The binder covers a patch of strands and loops on an MmcQ/YjbR family DNA-binding protein from Actinomycetes, a surface where aromatic rings lie among positively charged side chains. It is a 69-residue minibinder, and it meets this patch with its third and fourth helices and the loop between them.

Target sequence: MARARKARESDIDEIALALPRVSKVPGWGGLPSYQVSRKFFVGYRSPRPDAVDAATGERLTDVLVFRVPDEGDKLALVQGDGPWFTTDHFNGYNAVLLRLAHLGELTRDELAEVIVDAWRSQAPKTVVKTWEAERGK

Starting binder: MPDFVRDFIENFGDPKLRKEGVREFRRNADQISQADRRTIIDFINEHGSEEEDDDLDIVLDVLQAVAKR

Computed backbone of the complex, before any changes:
Amino acid sequence: MARARKARESDIDEIALALPRVSKVPGWGGLPSYQVSRKFFVGYRSPRPDAVDAATGERLTDVLVFRVPDEGDKLALVQGDGPWFTTDHFNGYNAVLLRLAHLGELTRDELAEVIVDAWRSQAPKTVVKTWEAERGK
Amino acid sequence: MPDFVRDFIENFGDPKLRKEGVREFRRNADQISQADRRTIIDFINEHGSEEEDDDLDIVLDVLQAVAKR
């Protein structure tokens, strides 16, 4: 049985920066964040009290936040078999969380799909249309 | 809907005015209704946010506190 390559942290930067109008800027606690035309879609989150290690009680230090298009997509990811989760802090906000420690549970292609969907949800519609037209050649 | 909520929504796209809006949001958290919370969440979800730092956390913390009432 053949599997696609596992995702790794460097894939986040490579996938996000290949998309149109993306800037890498400081976000939570100065940590890396990715914006499309000044709208956040993926970023590293500083340690916060809502996201803790259940065994130690310590705040997680490796959490990323990904915007999602809507509540349905959020629930599909969180309730699925993958490493996606949420906390009460994010109730109602269309985003899902992922630990870097669990990133390798995704293939690169699975990670890319979520990053592109996050970008599409925040990008200007004309930018999305142009990018998708170019891909459909 | 209180004036500070409306102002937050109207000024969301201006980074300078958004910072002041977030401060007023926090100061007046007890005046935010459940209906106001839903309106703000829907707006943020639809229009995105440039507040990917502590300011976003402040807004979401306030909204979660409202939800718990």

All structures and binding outcomes here are computed, and none has been checked by experiment. Each candidate makes one or two changes to the template, meaning the best binder so far.

## Candidate 1: Leu56Val + Gln64Arg

In helix 4, Leu56 rests against the target's Tyr93, and Gln64 against its Asp88. What happens with a shorter side chain at one and a positive charge at the other?

Prediction: Computed binding goes down. The binder cannot be placed reliably, so its new contacts are unknown. Valine may fall short of the tyrosine, or arginine may fit poorly.

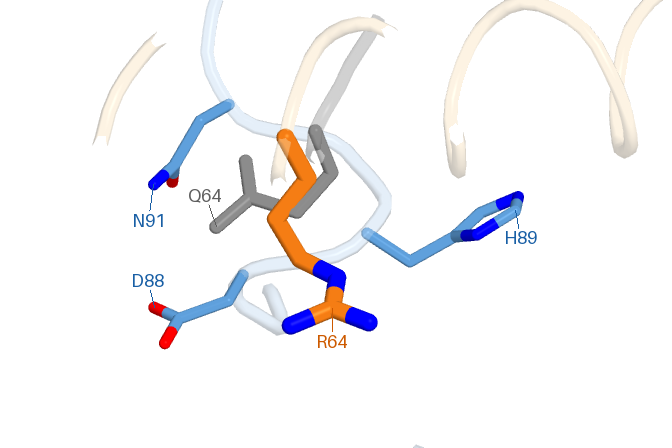
Gln64Arg near target Asp88, His89 and Asn91, with the old side chain gray, the new one orange and target residues blue. The close-ups each come from a single predicted structure, whose polar contacts are dashed; the text goes by what most predictions agree on, which may be fewer bonds.

## Candidate 2: Gly48Asn + Gln64Arg

The binder's loop residue Gly48 grazes target Arg67 and Gln122, while Gln64 lies against target Asp88. How does the same arginine fare alongside a loop change?

Prediction: This candidate is predicted to bind far worse, with no dependable placement. The loop may need glycine's small size or flexibility, though neither change is tested alone.

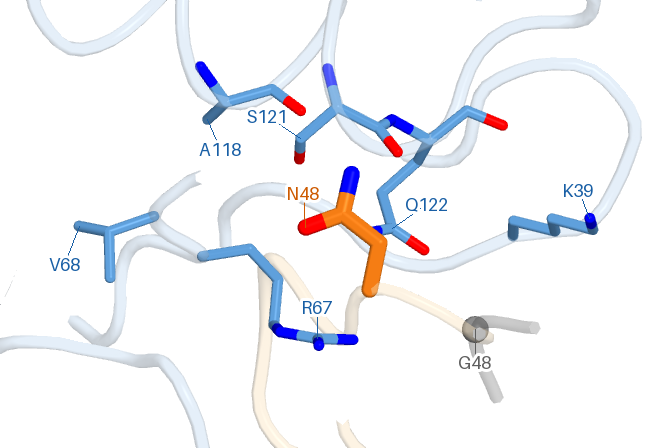
Gly48Asn, overlaid on the template's pose, with target Lys39, Arg67 and Gln122.

## Candidate 3: Ala67Glu

Ala67, near the end of helix 4, has no steady contact with the target. Does glutamate make a difference there?

Prediction: Computed binding goes up, and Ala67Glu joins the template. The glutamate hydrogen-bonds to target Asn91, while binder Ser49 loses its backbone bond to target Phe40. A longer polar side chain probably suits this spot, although the new bond need not be the reason.

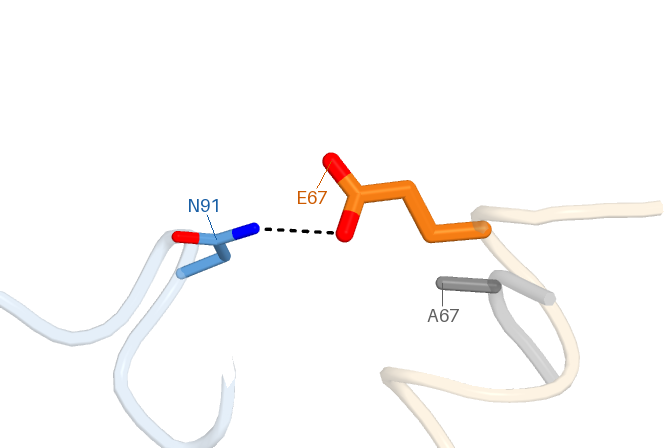
Ala67Glu beside target Asn91.

## Candidate 4: Asp53Leu

At the start of helix 4, Asp53 leans on the target's Trp28. What comes of trading its charge for a hydrocarbon side chain?

Prediction: Computed binding goes up sharply, and the change is kept. Leu53 nestles against target Gly27, Trp28 and Phe40, with its backbone hydrogen-bonded to the tryptophan. Binder Asp54 gains a bond to the backbone of target Gly29, while binder Glu52 lets go of target Phe40 and Tyr93. Leucine likely helps by covering aromatic surface without the cost of pulling a charge out of water.

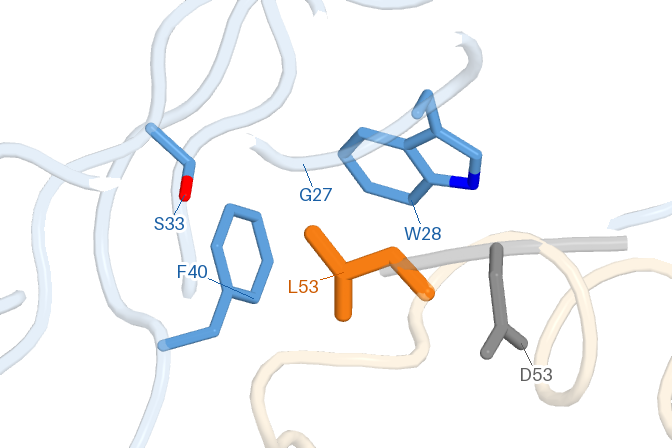
Asp53Leu among target Gly27, Trp28, Ser33 and Phe40.

## Candidate 5: Asp3Ser

Asp3 sits in the binder's first helix and makes no lasting target contact. Does removing its charge matter?

Prediction: Computed binding is about the same, so the template keeps aspartate. Serine also stays off the target, which probably explains the indifference.

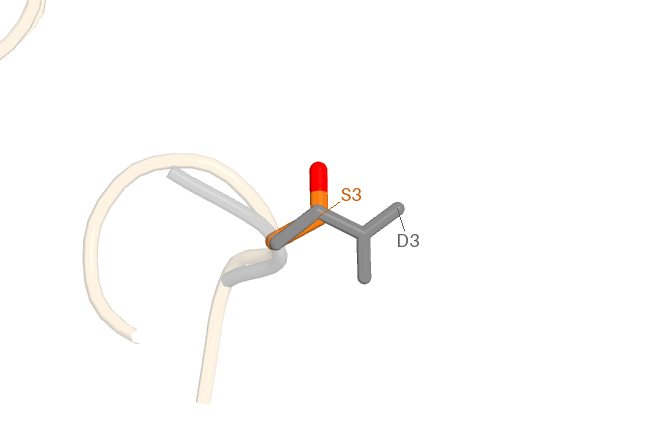
Asp3Ser, with no target residue near enough to draw.

## Candidate 6: Asn45Ala + Asp57Ser

Asn45, in helix 3, hydrogen-bonds to the backbone of target Gly92 and Asn94 and touches target Tyr93 and Asn94; its own backbone bonds to target Arg67. Asp57, in helix 4, hydrogen-bonds to target Trp28 and His89 and forms salt bridges with target Arg45 and Arg48. How do smaller residues do?

Prediction: The pair is predicted to bind much worse, and no trustworthy pose emerges. Stripping two polar networks is the likely cause, with each one's share unknown.

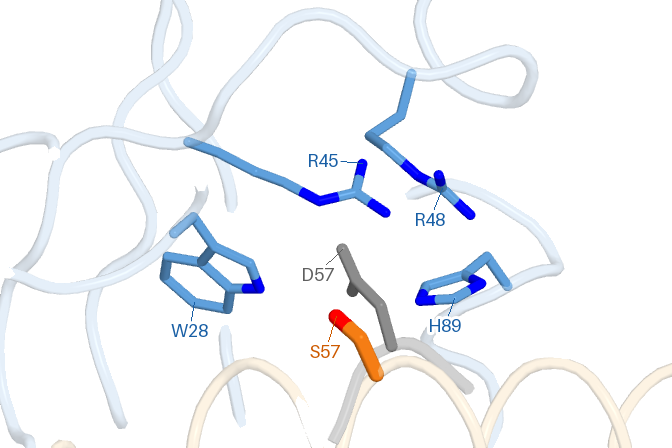
Asp57Ser, superimposed on the template's pose, with target Trp28, Arg45, Arg48 and His89.

## Candidate 7: Asn45Val + Glu46Arg

Binder Asn45 bonds to the target loop at Gly92 and Asn94, while its neighbour Glu46 only brushes target Lys39. What do valine and arginine bring?

Prediction: Computed binding goes down steeply, leaving the binder's position uncertain. Valine's side chain cannot hydrogen-bond, and arginine could be repelled by the lysine. Either might contribute.

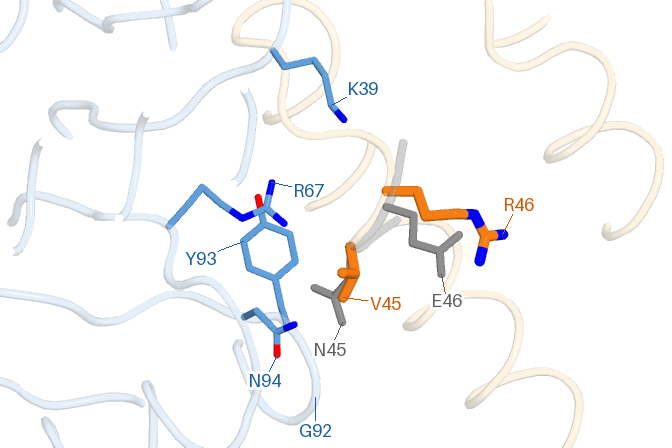
Asn45Val + Glu46Arg on the template's pose, with target Lys39, Arg67, Gly92, Tyr93 and Asn94.

## Candidate 8: Glu67Asn

Binder Glu67 touches target Asn91 and hydrogen-bonds to it. What if it becomes a shorter, neutral amide?

Prediction: Computed binding holds steady, and glutamate stays. Asn67 makes only glancing contact with target Asn91, suggesting that this particular hydrogen bond is dispensable.

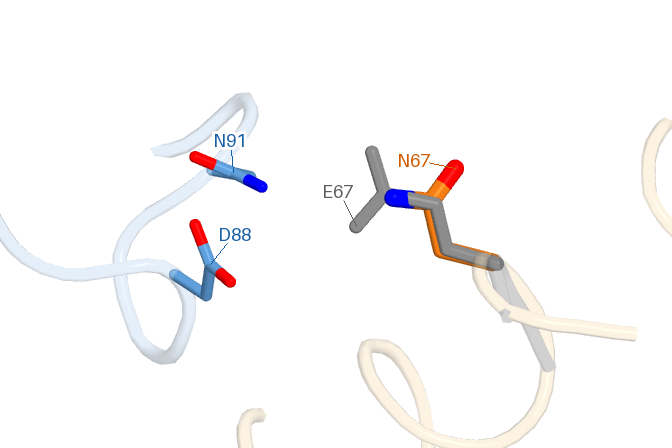
Glu67Asn near target Asp88 and Asn91.

## Candidate 9: Asn45Ser

Binder Asn45 combines hydrogen bonds to the target loop with close contact to its Tyr93 and Asn94. How does serine, also polar, compare?

Prediction: Serine is predicted to bind worse. The bonds to target Arg67, Gly92 and Asn94 survive, but contact with its Tyr93 is lost. Asparagine seems to supply a useful shape as well as polarity.

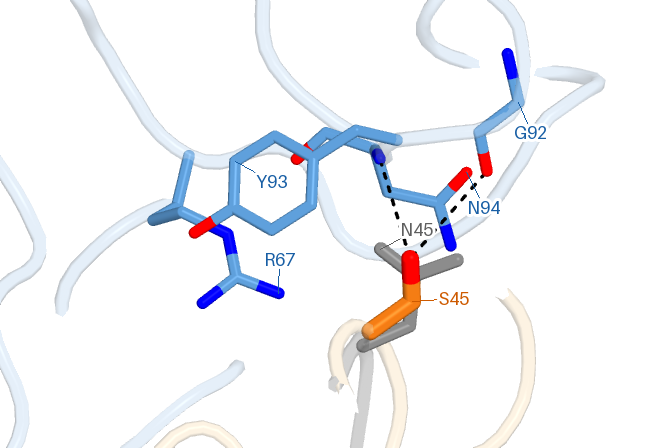
Asn45Ser with target Arg67, Gly92, Tyr93 and Asn94.

## Candidate 10: Leu53Asp + Glu67Tyr

Binder Leu53 covers target Gly27, Trp28 and Phe40, and binder Glu67 bonds to target Asn91. What follows from restoring aspartate while adding a tyrosine?

Prediction: Computed binding goes down a long way, and the contacts cannot be read with confidence. Returning a charge to the aromatic patch plausibly undoes the gain of candidate 4, though tyrosine may add its own cost.

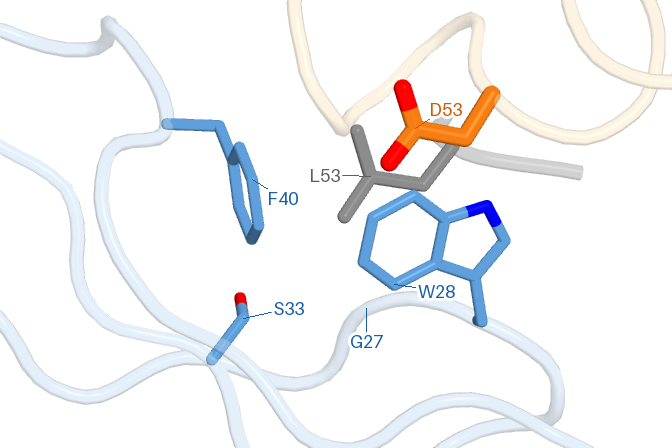
Leu53Asp among target Gly27, Trp28, Ser33 and Phe40.

## Candidate 11: His47Val + Leu53Ile

His47, in helix 3, skims target Lys39, while binder Leu53 sits on the aromatic patch. How do two side chains that branch close to the backbone fare?

Prediction: Together they are predicted to bind worse. Val47 has no steady target contact, and Ile53 keeps all of leucine's partners, so the contacts explain little. Both new residues tend to favor strands over helices, which may play a part.

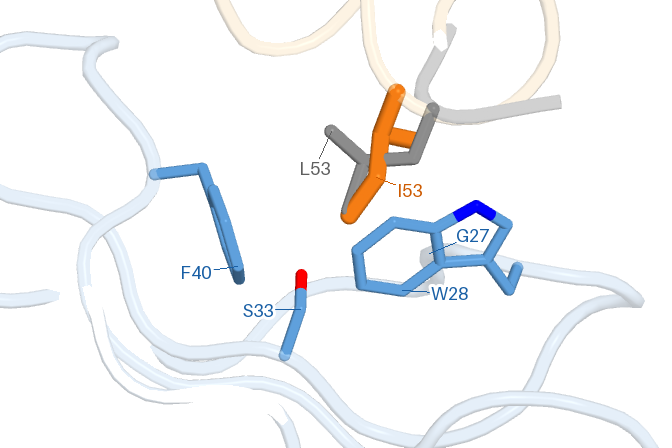
Leu53Ile beside target Gly27, Trp28, Ser33 and Phe40.

## Candidate 12: Lys68Glu

Lys68, at the tail of helix 4, forms a salt bridge with target Asp88. What does reversing its charge do?

Prediction: Computed binding hardly moves, and lysine remains. Glu68 puts a negative charge near target Asp88, but water may screen the repulsion at this end of the helix.

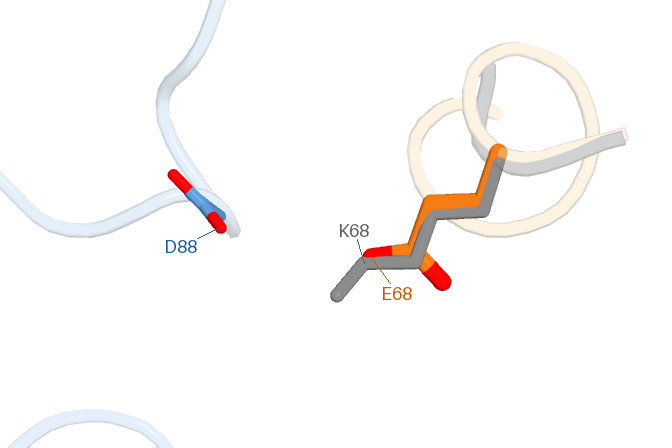
Lys68Glu next to target Asp88.

## Candidate 13: Asn45Pro

Binder Asn45 engages target Gly92, Tyr93 and Asn94, and its backbone bonds to target Arg67. How does proline behave here?

Prediction: It is predicted to bind far worse, without a reliable pose. Proline lacks asparagine's hydrogen-bonding side chain and probably distorts helix 3 too.

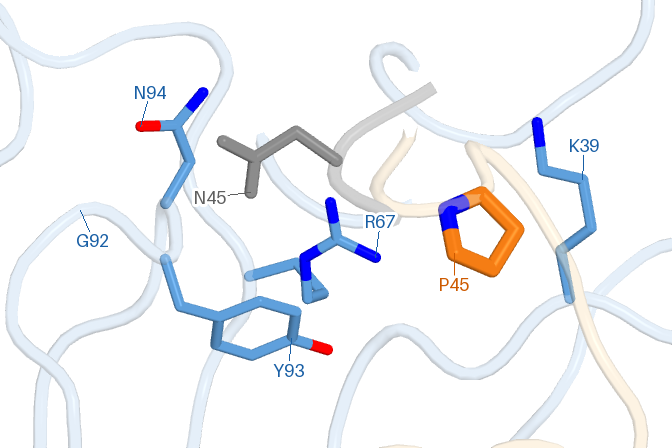
Asn45Pro, overlaid on the template's pose, with target Lys39, Arg67, Gly92, Tyr93 and Asn94.

## Candidate 14: Arg37Val

Arg37 reaches from helix 3 to hydrogen-bond with the backbone of target Asn91. Does a short nonpolar residue alter the picture?

Prediction: Computed binding stays roughly level, and the template is unchanged. Val37 has no steady partner, and binder Glu67 also loses its bond to target Asn91. Neither bond appears essential.

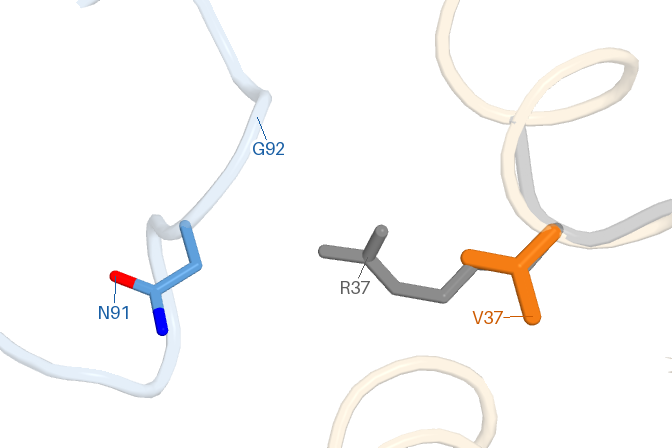
Arg37Val near target Asn91 and Gly92.

## Candidate 15: Lys68Ser

Binder Lys68 pairs with the opposite charge of target Asp88. What about a small, neutral serine?

Prediction: There is no clear shift in computed binding, so lysine stays. Ser68 makes no lasting target contact, a second sign that this salt bridge adds little.

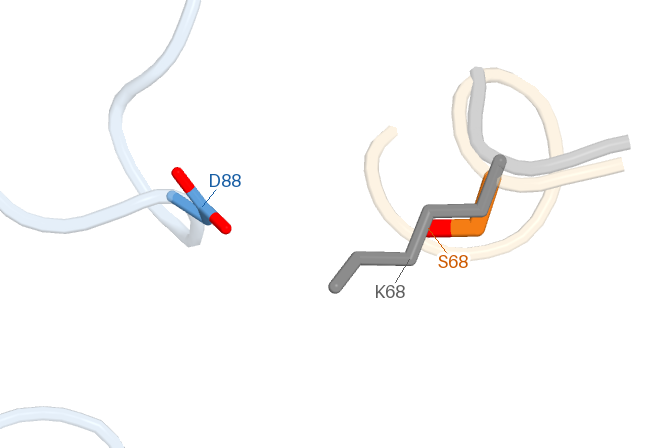
Lys68Ser beside target Asp88.

## Candidate 16: Ile41Leu + Glu50Asp

Ile41, in helix 3, rests on target Gly92, and the binder's loop residue Glu50 lightly touches target Gln35 and Arg38. What do two conservative changes yield?

Prediction: This candidate is predicted to bind better and becomes the template. Leu41 still meets target Gly92, Asp50 grazes target Arg38, and binder Asn45 loses contact with target Tyr93. These contacts do not explain the gain, though leucine's liking for helices might help.

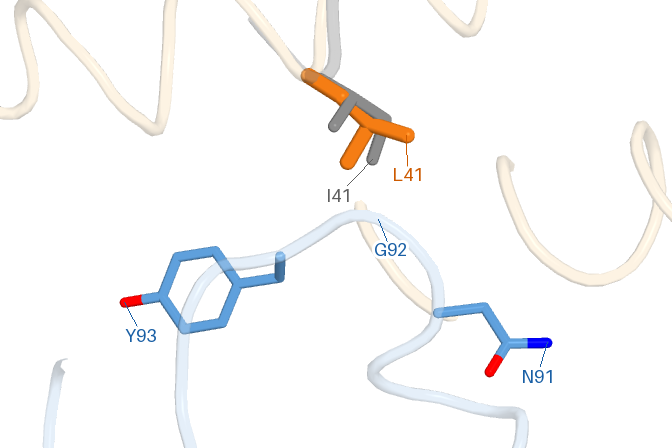
Ile41Leu with target Asn91, Gly92 and Tyr93.

## Candidate 17: Ser49Gly + Gln64Glu

Ser49, in the binder's loop, brushes target Arg38 and Lys39, while binder Gln64 lies against target Asp88 and His89. What happens when one loses its side chain and the other gains a charge?

Prediction: Computed binding goes up, and both changes carry forward. Gly49 bonds backbone to backbone with target Phe40, and binder Gly48 gains a backbone bond to target Lys39. Binder Leu41 and Asn45 now both touch target Tyr93. Glu64 keeps glutamine's neighbours despite sharing the charge of target Asp88. Glycine may let the loop settle against the target strand, but neither change can be credited alone.

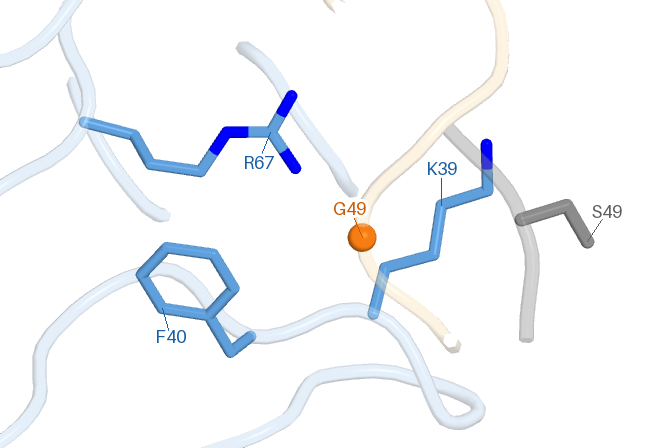
Ser49Gly, with the old binder laid onto the new pose, near target Lys39, Phe40 and Arg67.

## Candidate 18: Leu41Arg + Asp57Ala

Binder Leu41 contacts target Gly92 and Tyr93, and binder Asp57 links target Trp28, Arg45, Arg48 and His89. What results from adding a charge at the first and removing one at the second?

Prediction: Computed binding goes down heavily, and the binder has no well-defined placement. Alanine cannot sustain aspartate's network, and arginine may crowd the target loop, so either could be responsible.

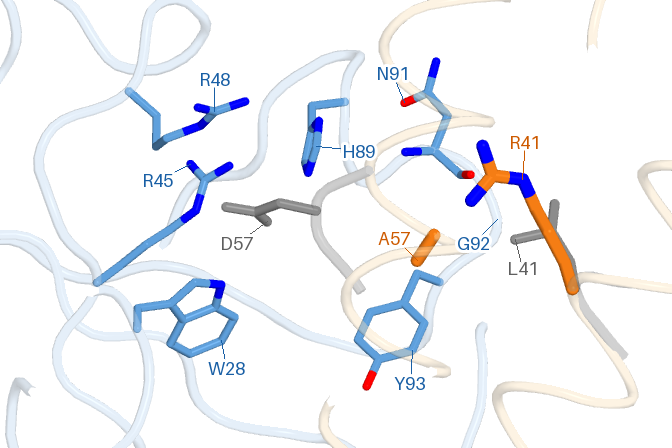
Leu41Arg + Asp57Ala on the template's pose, with target Trp28, Arg45, Arg48, His89, Gly92 and Tyr93.

## What this target wants

The best design is candidate 17, which carries Ile41Leu + Ser49Gly + Glu50Asp + Asp53Leu + Gln64Glu + Ala67Glu. Its interface is confidently modelled, and it is predicted to bind far better than the start.

Final binder: MPDFVRDFIENFGDPKLRKEGVREFRRNADQISQADRRTILDFINEHGGDEELDDLDIVLDVLEAVEKR

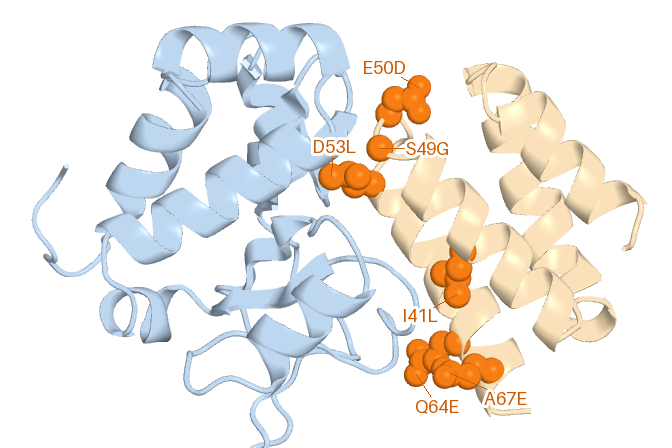
The final complex, with the target pale blue, the binder pale orange and side chains that differ from the start as orange spheres.

The predictions favor nonpolar side chains over the target's aromatic rings. The clearest case is binder Leu53, which far outperforms aspartate against target Trp28 and Phe40. The binder's Leu41, Ile44, Leu56 and Leu60 extend this cover around target Tyr93.

They also favor closely fitted polar residues. Binder Asn45 does better than serine or proline against the target loop. Binder Asp57 sets a negative charge beside target Arg45 and Arg48 and looks worth keeping, although it is only ever replaced alongside another change. With the same caveat, glycines appear to suit binder positions 48 and 49, where the backbone itself bonds to the target.

Binder position 67 prefers glutamate or asparagine to alanine, while positions 3, 37 and 68 tolerate the changes tried. The predictions argue against shrinking the binder's Asn45 or swapping it for proline, returning aspartate to position 53 and, less certainly, removing the charge at 57 or placing arginine at 41 or 64.